# Designing a nanobody against tungsten formylmethanofuran dehydrogenase

Target, from bacterial tungsten formylmethanofuran dehydrogenase: MAEPAKKLWRIEISEKLCKGCGICVDFCPTNALKMSGTIAAISDLDACTGCQLCDLRCPDFAIQVFPR

Starting nanobody, numbered sequentially rather than by an antibody scheme: QVQLVESGGGLVQAGGSLRLSCAASGRTSSIHVIGWFRQAPGKEREIVGAIKWIYGGTYYADSVRGRVTISRDYAQNTVYLQMNSLKPEDTAVYYCAALRLGYGYRARYAEEYDYWGQGTQVTVSS

Every structure and outcome here comes from computational prediction, not from an experiment.

## CDR2 and the CDR3 backbone

Trial 1. Is the binder mutation Y55->D expected to increase affinity?

Result: No; a large decrease is expected. Binder Y55 lies against target L56 and R57 and hydrogen-bonds to R57. With aspartate, the binder cannot be placed reliably. A charge complementary to arginine apparently cannot substitute for the ring.

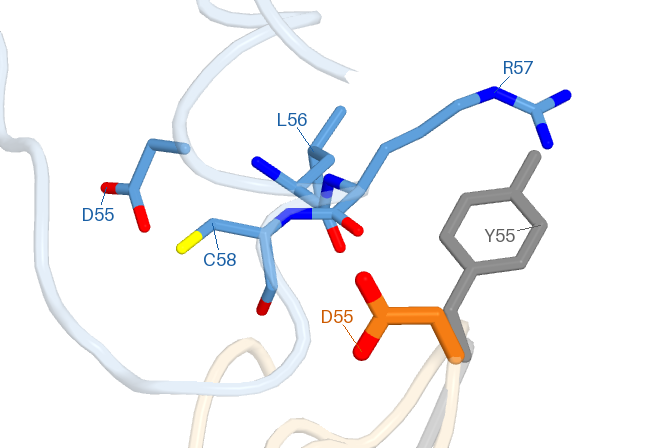
Y55->D laid onto the earlier pose, with the old side chain gray, the new one orange and target D55, L56, R57 and C58 blue. These views use one predicted model apiece and draw its polar contacts as dashes; the text counts only contacts that most of the models share.

Trial 2. Which label fits A50->G: beneficial, detrimental or neutral?

Result: Detrimental to predicted binding. The alanine methyl rests on target F61, which glycine only grazes, and binder Y103 loses contact with target P67. The methyl probably fills a small space beside the ring.

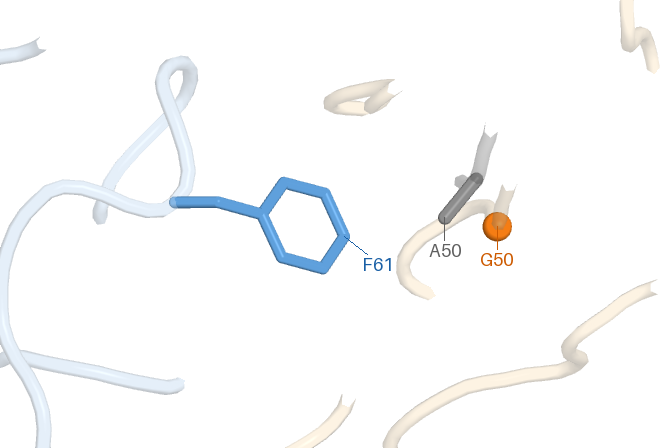
A50->G beside target F61.

Trial 3. Is predicted binding diminished by I54->L with Y55->E?

Result: Yes, greatly. Binder I54 only brushes target L56, whereas Y55 engages both L56 and R57. The variant has no dependable pose. Losing the ring is the likelier cause, though the two mutations are not separated.

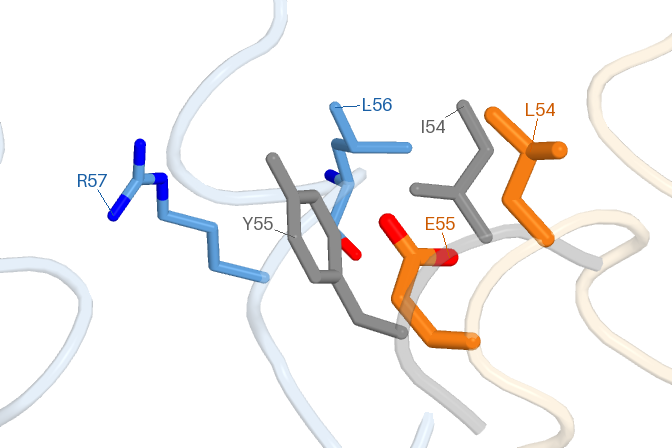
I54->L and Y55->E near target L56 and R57.

Trial 4. Is G102->P expected to raise affinity?

Result: No; a steep drop is expected. The backbone hydrogen bond to target Q52 disappears, and neighbouring binder Y103 loses its hold on target G50 and V65. Proline's rigid backbone may distort the loop.

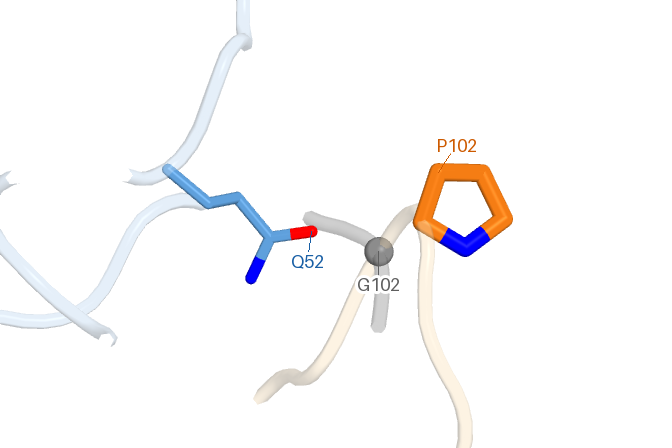
G102->P near target Q52, with the old binder laid onto the new pose.

Trial 5. Is Y55->V with T58->V beneficial, detrimental or neutral?

Result: Detrimental, as modelled. Binder V55 still touches target R57 but gives up the hydrogen bond and the L56 contact. Binder position 58 loses its backbone hydrogen bond to target P59. Either loss could outweigh the new packing of binder H32 and K52 on target D55 and C58, respectively.

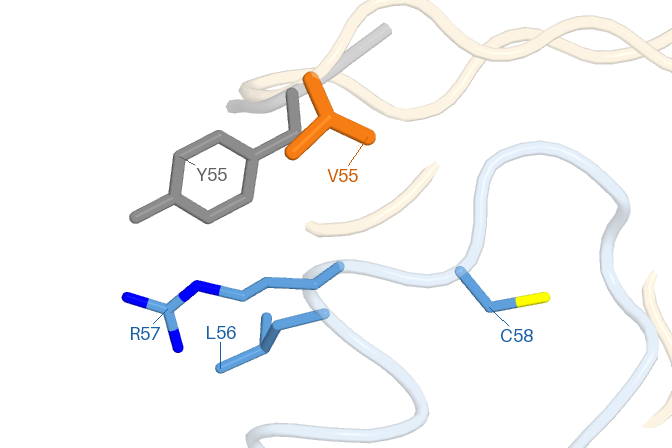
Y55->V beside target L56, R57 and C58.

## The target's strands and F61

Trial 6. Is predicted binding diminished in the R106->H variant?

Result: No; it is enhanced, and this variant replaces the starting design as the baseline. Arginine forms a salt bridge with target E12 but sits near the positive target R10. Histidine hydrogen-bonds to E12 and keeps the packing on target F66. Being mostly uncharged, it probably eases repulsion. The gain comes despite binder Y103 losing its bond to target G50 and contact with V65.

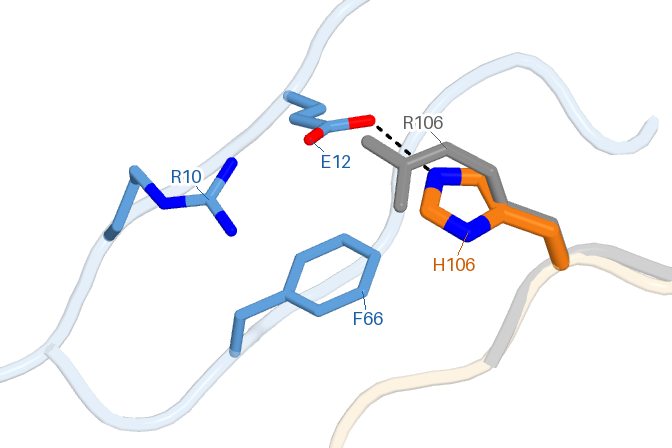
R106->H among target R10, E12 and F66.

Trial 7. Is A50->V expected to strengthen binding?

Result: No; a decrease is expected. Valine still meets target F61, and binder Y103 regains its lost contacts. However, binder T58, D62 and H106 lose their polar links to target P59, K16 and E12, respectively. The extra bulk may nudge the surfaces apart.

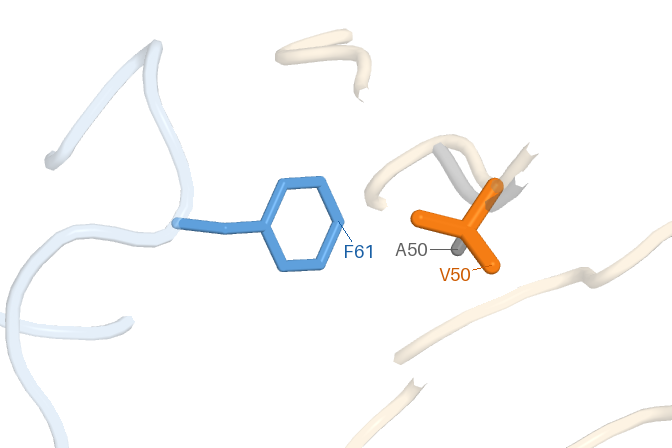
A50->V beside target F61.

Trial 8. Which label suits G104->Y with A107->F: beneficial, detrimental or neutral?

Result: Beneficial in the prediction, so both join the baseline. Binder G104 offers a backbone hydrogen bond to target V65. Tyrosine instead spreads over target W9, Q52, V65, F66 and P67 and hydrogen-bonds to the target G50 backbone. Binder Y103 gives up W9 and P67 and takes over the Q52 bond from binder G102. Phenylalanine at 107 keeps target F61 and also reaches Q64. Broader aromatic packing plausibly helps, but neither mutation can be credited alone.

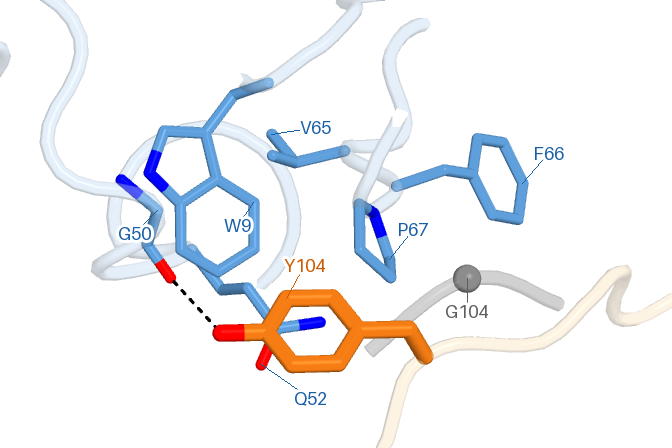
G104->Y among target W9, G50, Q52, V65, F66 and P67.

Trial 9. Does A50->K diminish predicted binding?

Result: Yes, severely. Lysine keeps contact with target F61 but, like valine, breaks the links from binder T58 and D62 to target P59 and K16. Binder Y104 also leaves target V65. A long, charged side chain seems hard to accommodate here.

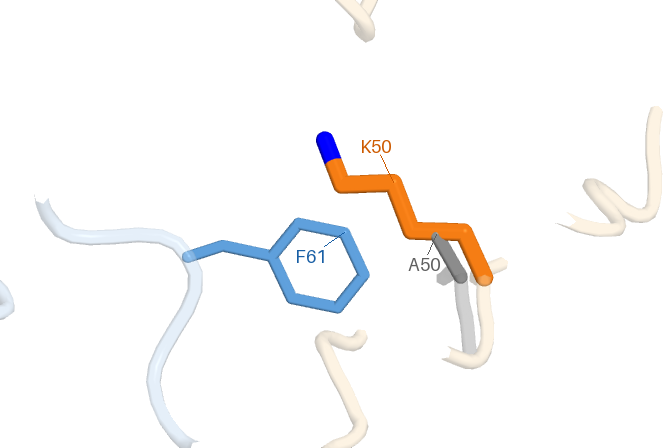
A50->K beside target F61.

Trial 10. Is G102->H expected to increase affinity?

Result: No; weaker binding is expected. Glycine now only grazes target Q52, while histidine bonds to it through the backbone. Binder L101 and Y103 gain packing, but Y103 loses its own Q52 bond, and binder Y104 loses target W9 and its bond to target G50. Unsettling Y104 may cost more than the new contacts repay.

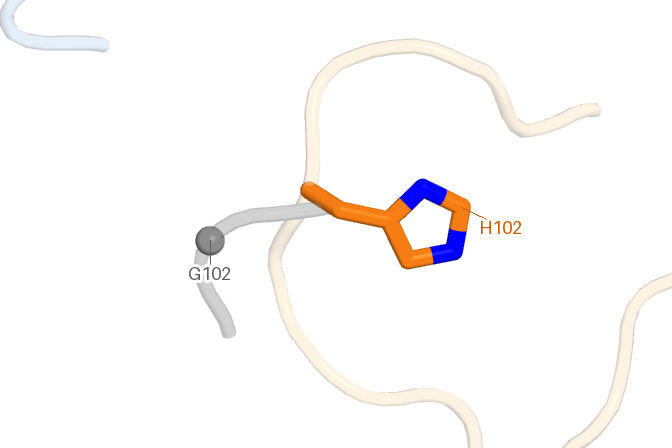
G102->H with the old binder laid onto the new pose and no target residue near enough to draw.

Trial 11. Is A50->I with H106->I beneficial, detrimental or neutral?

Result: Strongly detrimental to computed binding. Binder I50 touches target F61, as alanine does. Binder H106 rests on target F66, whereas I106 finds no stable partner. Crowding at 50 and lost packing at 106 could both contribute.

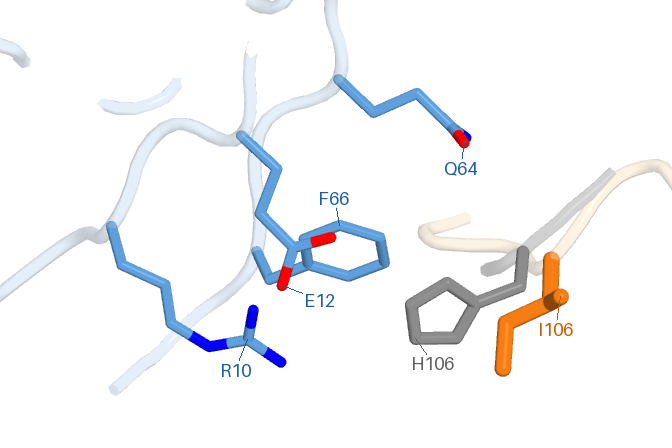
H106->I near target R10, E12, Q64 and F66.

## The target's helix and its surroundings

Trial 12. Is predicted binding diminished by Y55->T with T58->R?

Result: Yes, by a wide margin. Binder T55 touches target L56 and hydrogen-bonds to its backbone, but loses R57. Binder R58 preserves the backbone bond to target P59, while binder H32 loses packing against target D55. The missing ring is again a suspect, although arginine may share the blame.

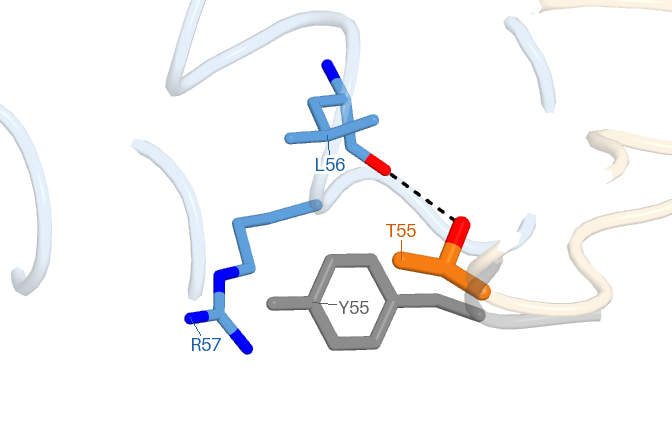
Y55->T beside target L56 and R57.

Trial 13. Is K52->N expected to improve affinity?

Result: No; a large loss is expected. Lysine forms a salt bridge with target D55 and hydrogen-bonds to the backbones of target D55 and C58. The shorter, neutral asparagine keeps target F61 but bonds to the L56 backbone instead, and binder H32 also lets go of D55. Both reach and positive charge appear to matter.

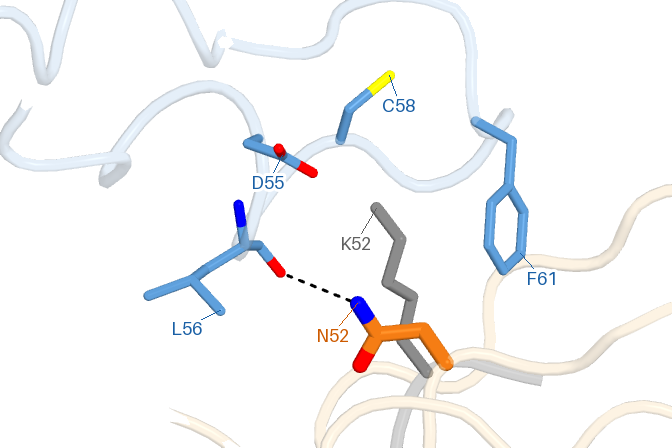
K52->N among target D55, L56, C58 and F61.

Trial 14. Which label describes F107->S: beneficial, detrimental or neutral?

Result: Detrimental, by prediction. Phenylalanine spans target F61 and Q64, while the small, polar serine reaches only F61. This suggests that the ring supplies useful packing.

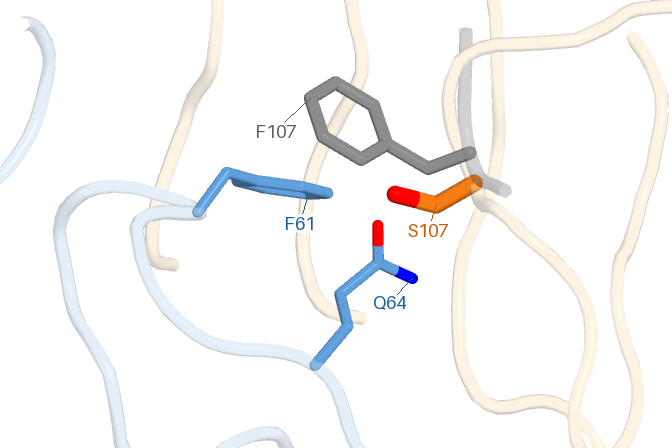
F107->S beside target F61 and Q64.

Trial 15. Is modelled binding diminished in the Y55->F variant?

Result: No, it is about the same, and the baseline keeps tyrosine. Phenylalanine lacks the hydrogen bond to target R57 but still lies against L56 and R57. Together with the other substitutions here, this points to the ring as more important than the hydroxyl.

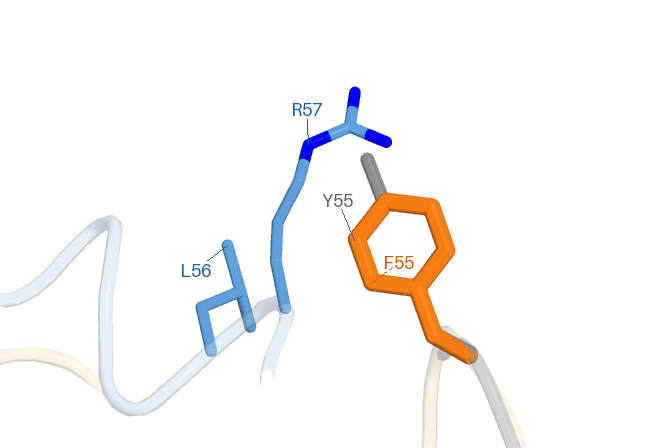
Y55->F beside target L56 and R57.

## CDR3 near target Q52 and Q64

Trial 16. Is Y105->R expected to increase affinity?

Result: Yes, an increase is expected, and the mutation enters the baseline. Tyrosine by now only skims target Q64 and F66, whereas binder R105 makes a backbone hydrogen bond to Q64. Binder L101 and G102 engage target Q52 as Y103 releases its bond there, and binder Y104 trades packing on target V65 for G50. No new salt bridge appears, so the benefit may come from how the loop settles.

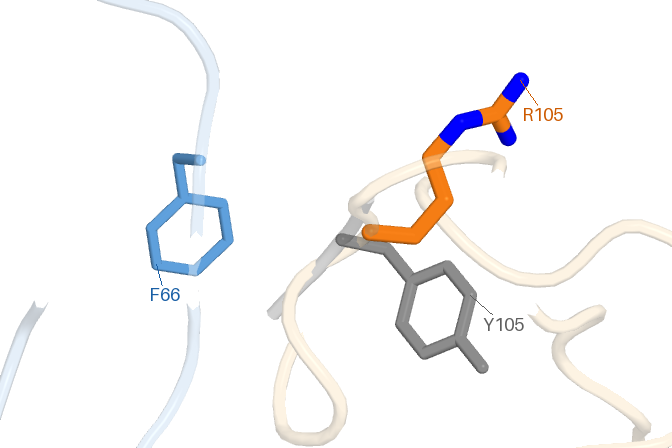
Y105->R near target F66.

Trial 17. On this baseline, is G102->H beneficial, detrimental or neutral?

Result: Neutral in the prediction, so glycine stays. Histidine retains the backbone bond to target Q52 and adds a side-chain bond, without evident benefit. The same mutation is harmful in trial 10; the difference may be that binder Y104 keeps its contacts here.

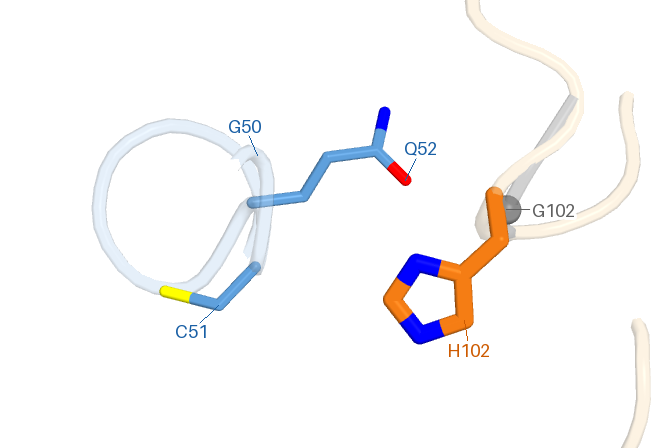
G102->H near target G50, C51 and Q52.

Trial 18. Is predicted binding diminished by A50->K with G102->H?

Result: Yes, diminished. Lysine still touches target F61, but the pose shifts. Binder H102 adds packing on target Q52 and a bond to the V65 backbone, binder F107 reaches target W9 and P67, and binder Y109 bonds to target R10. Meanwhile, binder T58 loses its bond to target P59, and Y104 loses target W9 and its G50 bond. Trials 9 and 17 suggest lysine is the main cause.

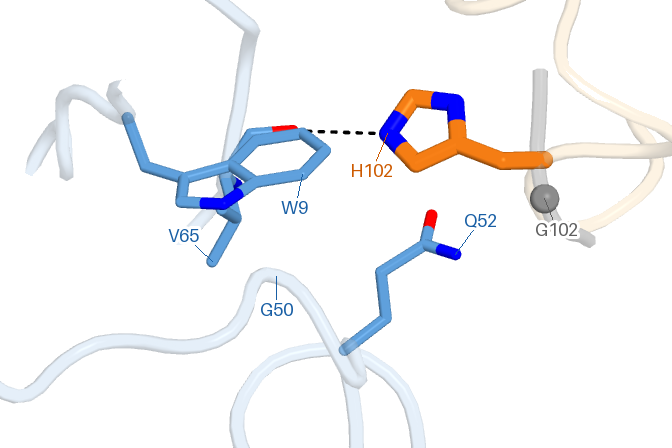
G102->H among target W9, G50, Q52 and V65.

## What this target wants from a binder

The best design comes from trial 16 and carries G104->Y, Y105->R, R106->H and A107->F. It has a confidently modelled interface and is predicted to bind far better than the start.

Final sequence: QVQLVESGGGLVQAGGSLRLSCAASGRTSSIHVIGWFRQAPGKEREIVGAIKWIYGGTYYADSVRGRVTISRDYAQNTVYLQMNSLKPEDTAVYYCAALRLGYYRHFRYAEEYDYWGQGTQVTVSS

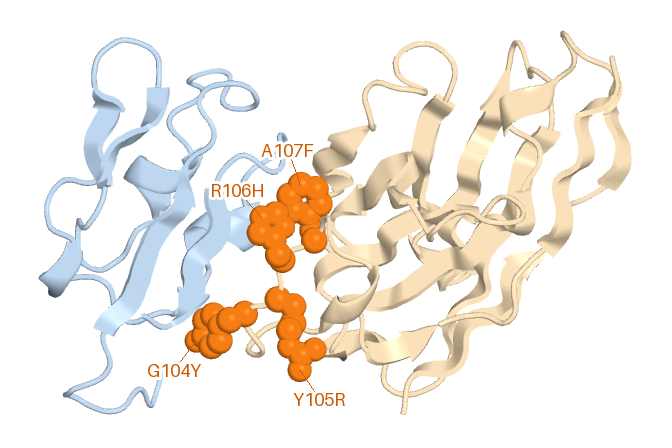
The final complex, with the target pale blue, the binder pale orange and side chains that differ from the start as orange spheres.

In the binder's CDR2, the predictions favor alanine at 50 against target F61, lysine at 52 to pair with target D55, and tyrosine or phenylalanine at 55 across target L56 and R57.

In CDR3, they favor aromatic residues at 104 and 107, introduced together, to cover the target's W9 to P67 patch and its F61 and Q64. They also favor arginine at 105, histidine at 106 against target F66, and glycine at 102, where histidine is at best neutral.

The predictions argue against shrinking or enlarging binder residue 50, replacing K52 with a short neutral side chain, removing the ring at 55 or 107, placing proline at 102, or keeping arginine at 106 beside target R10. New contacts often fail to help when established ones are lost in exchange.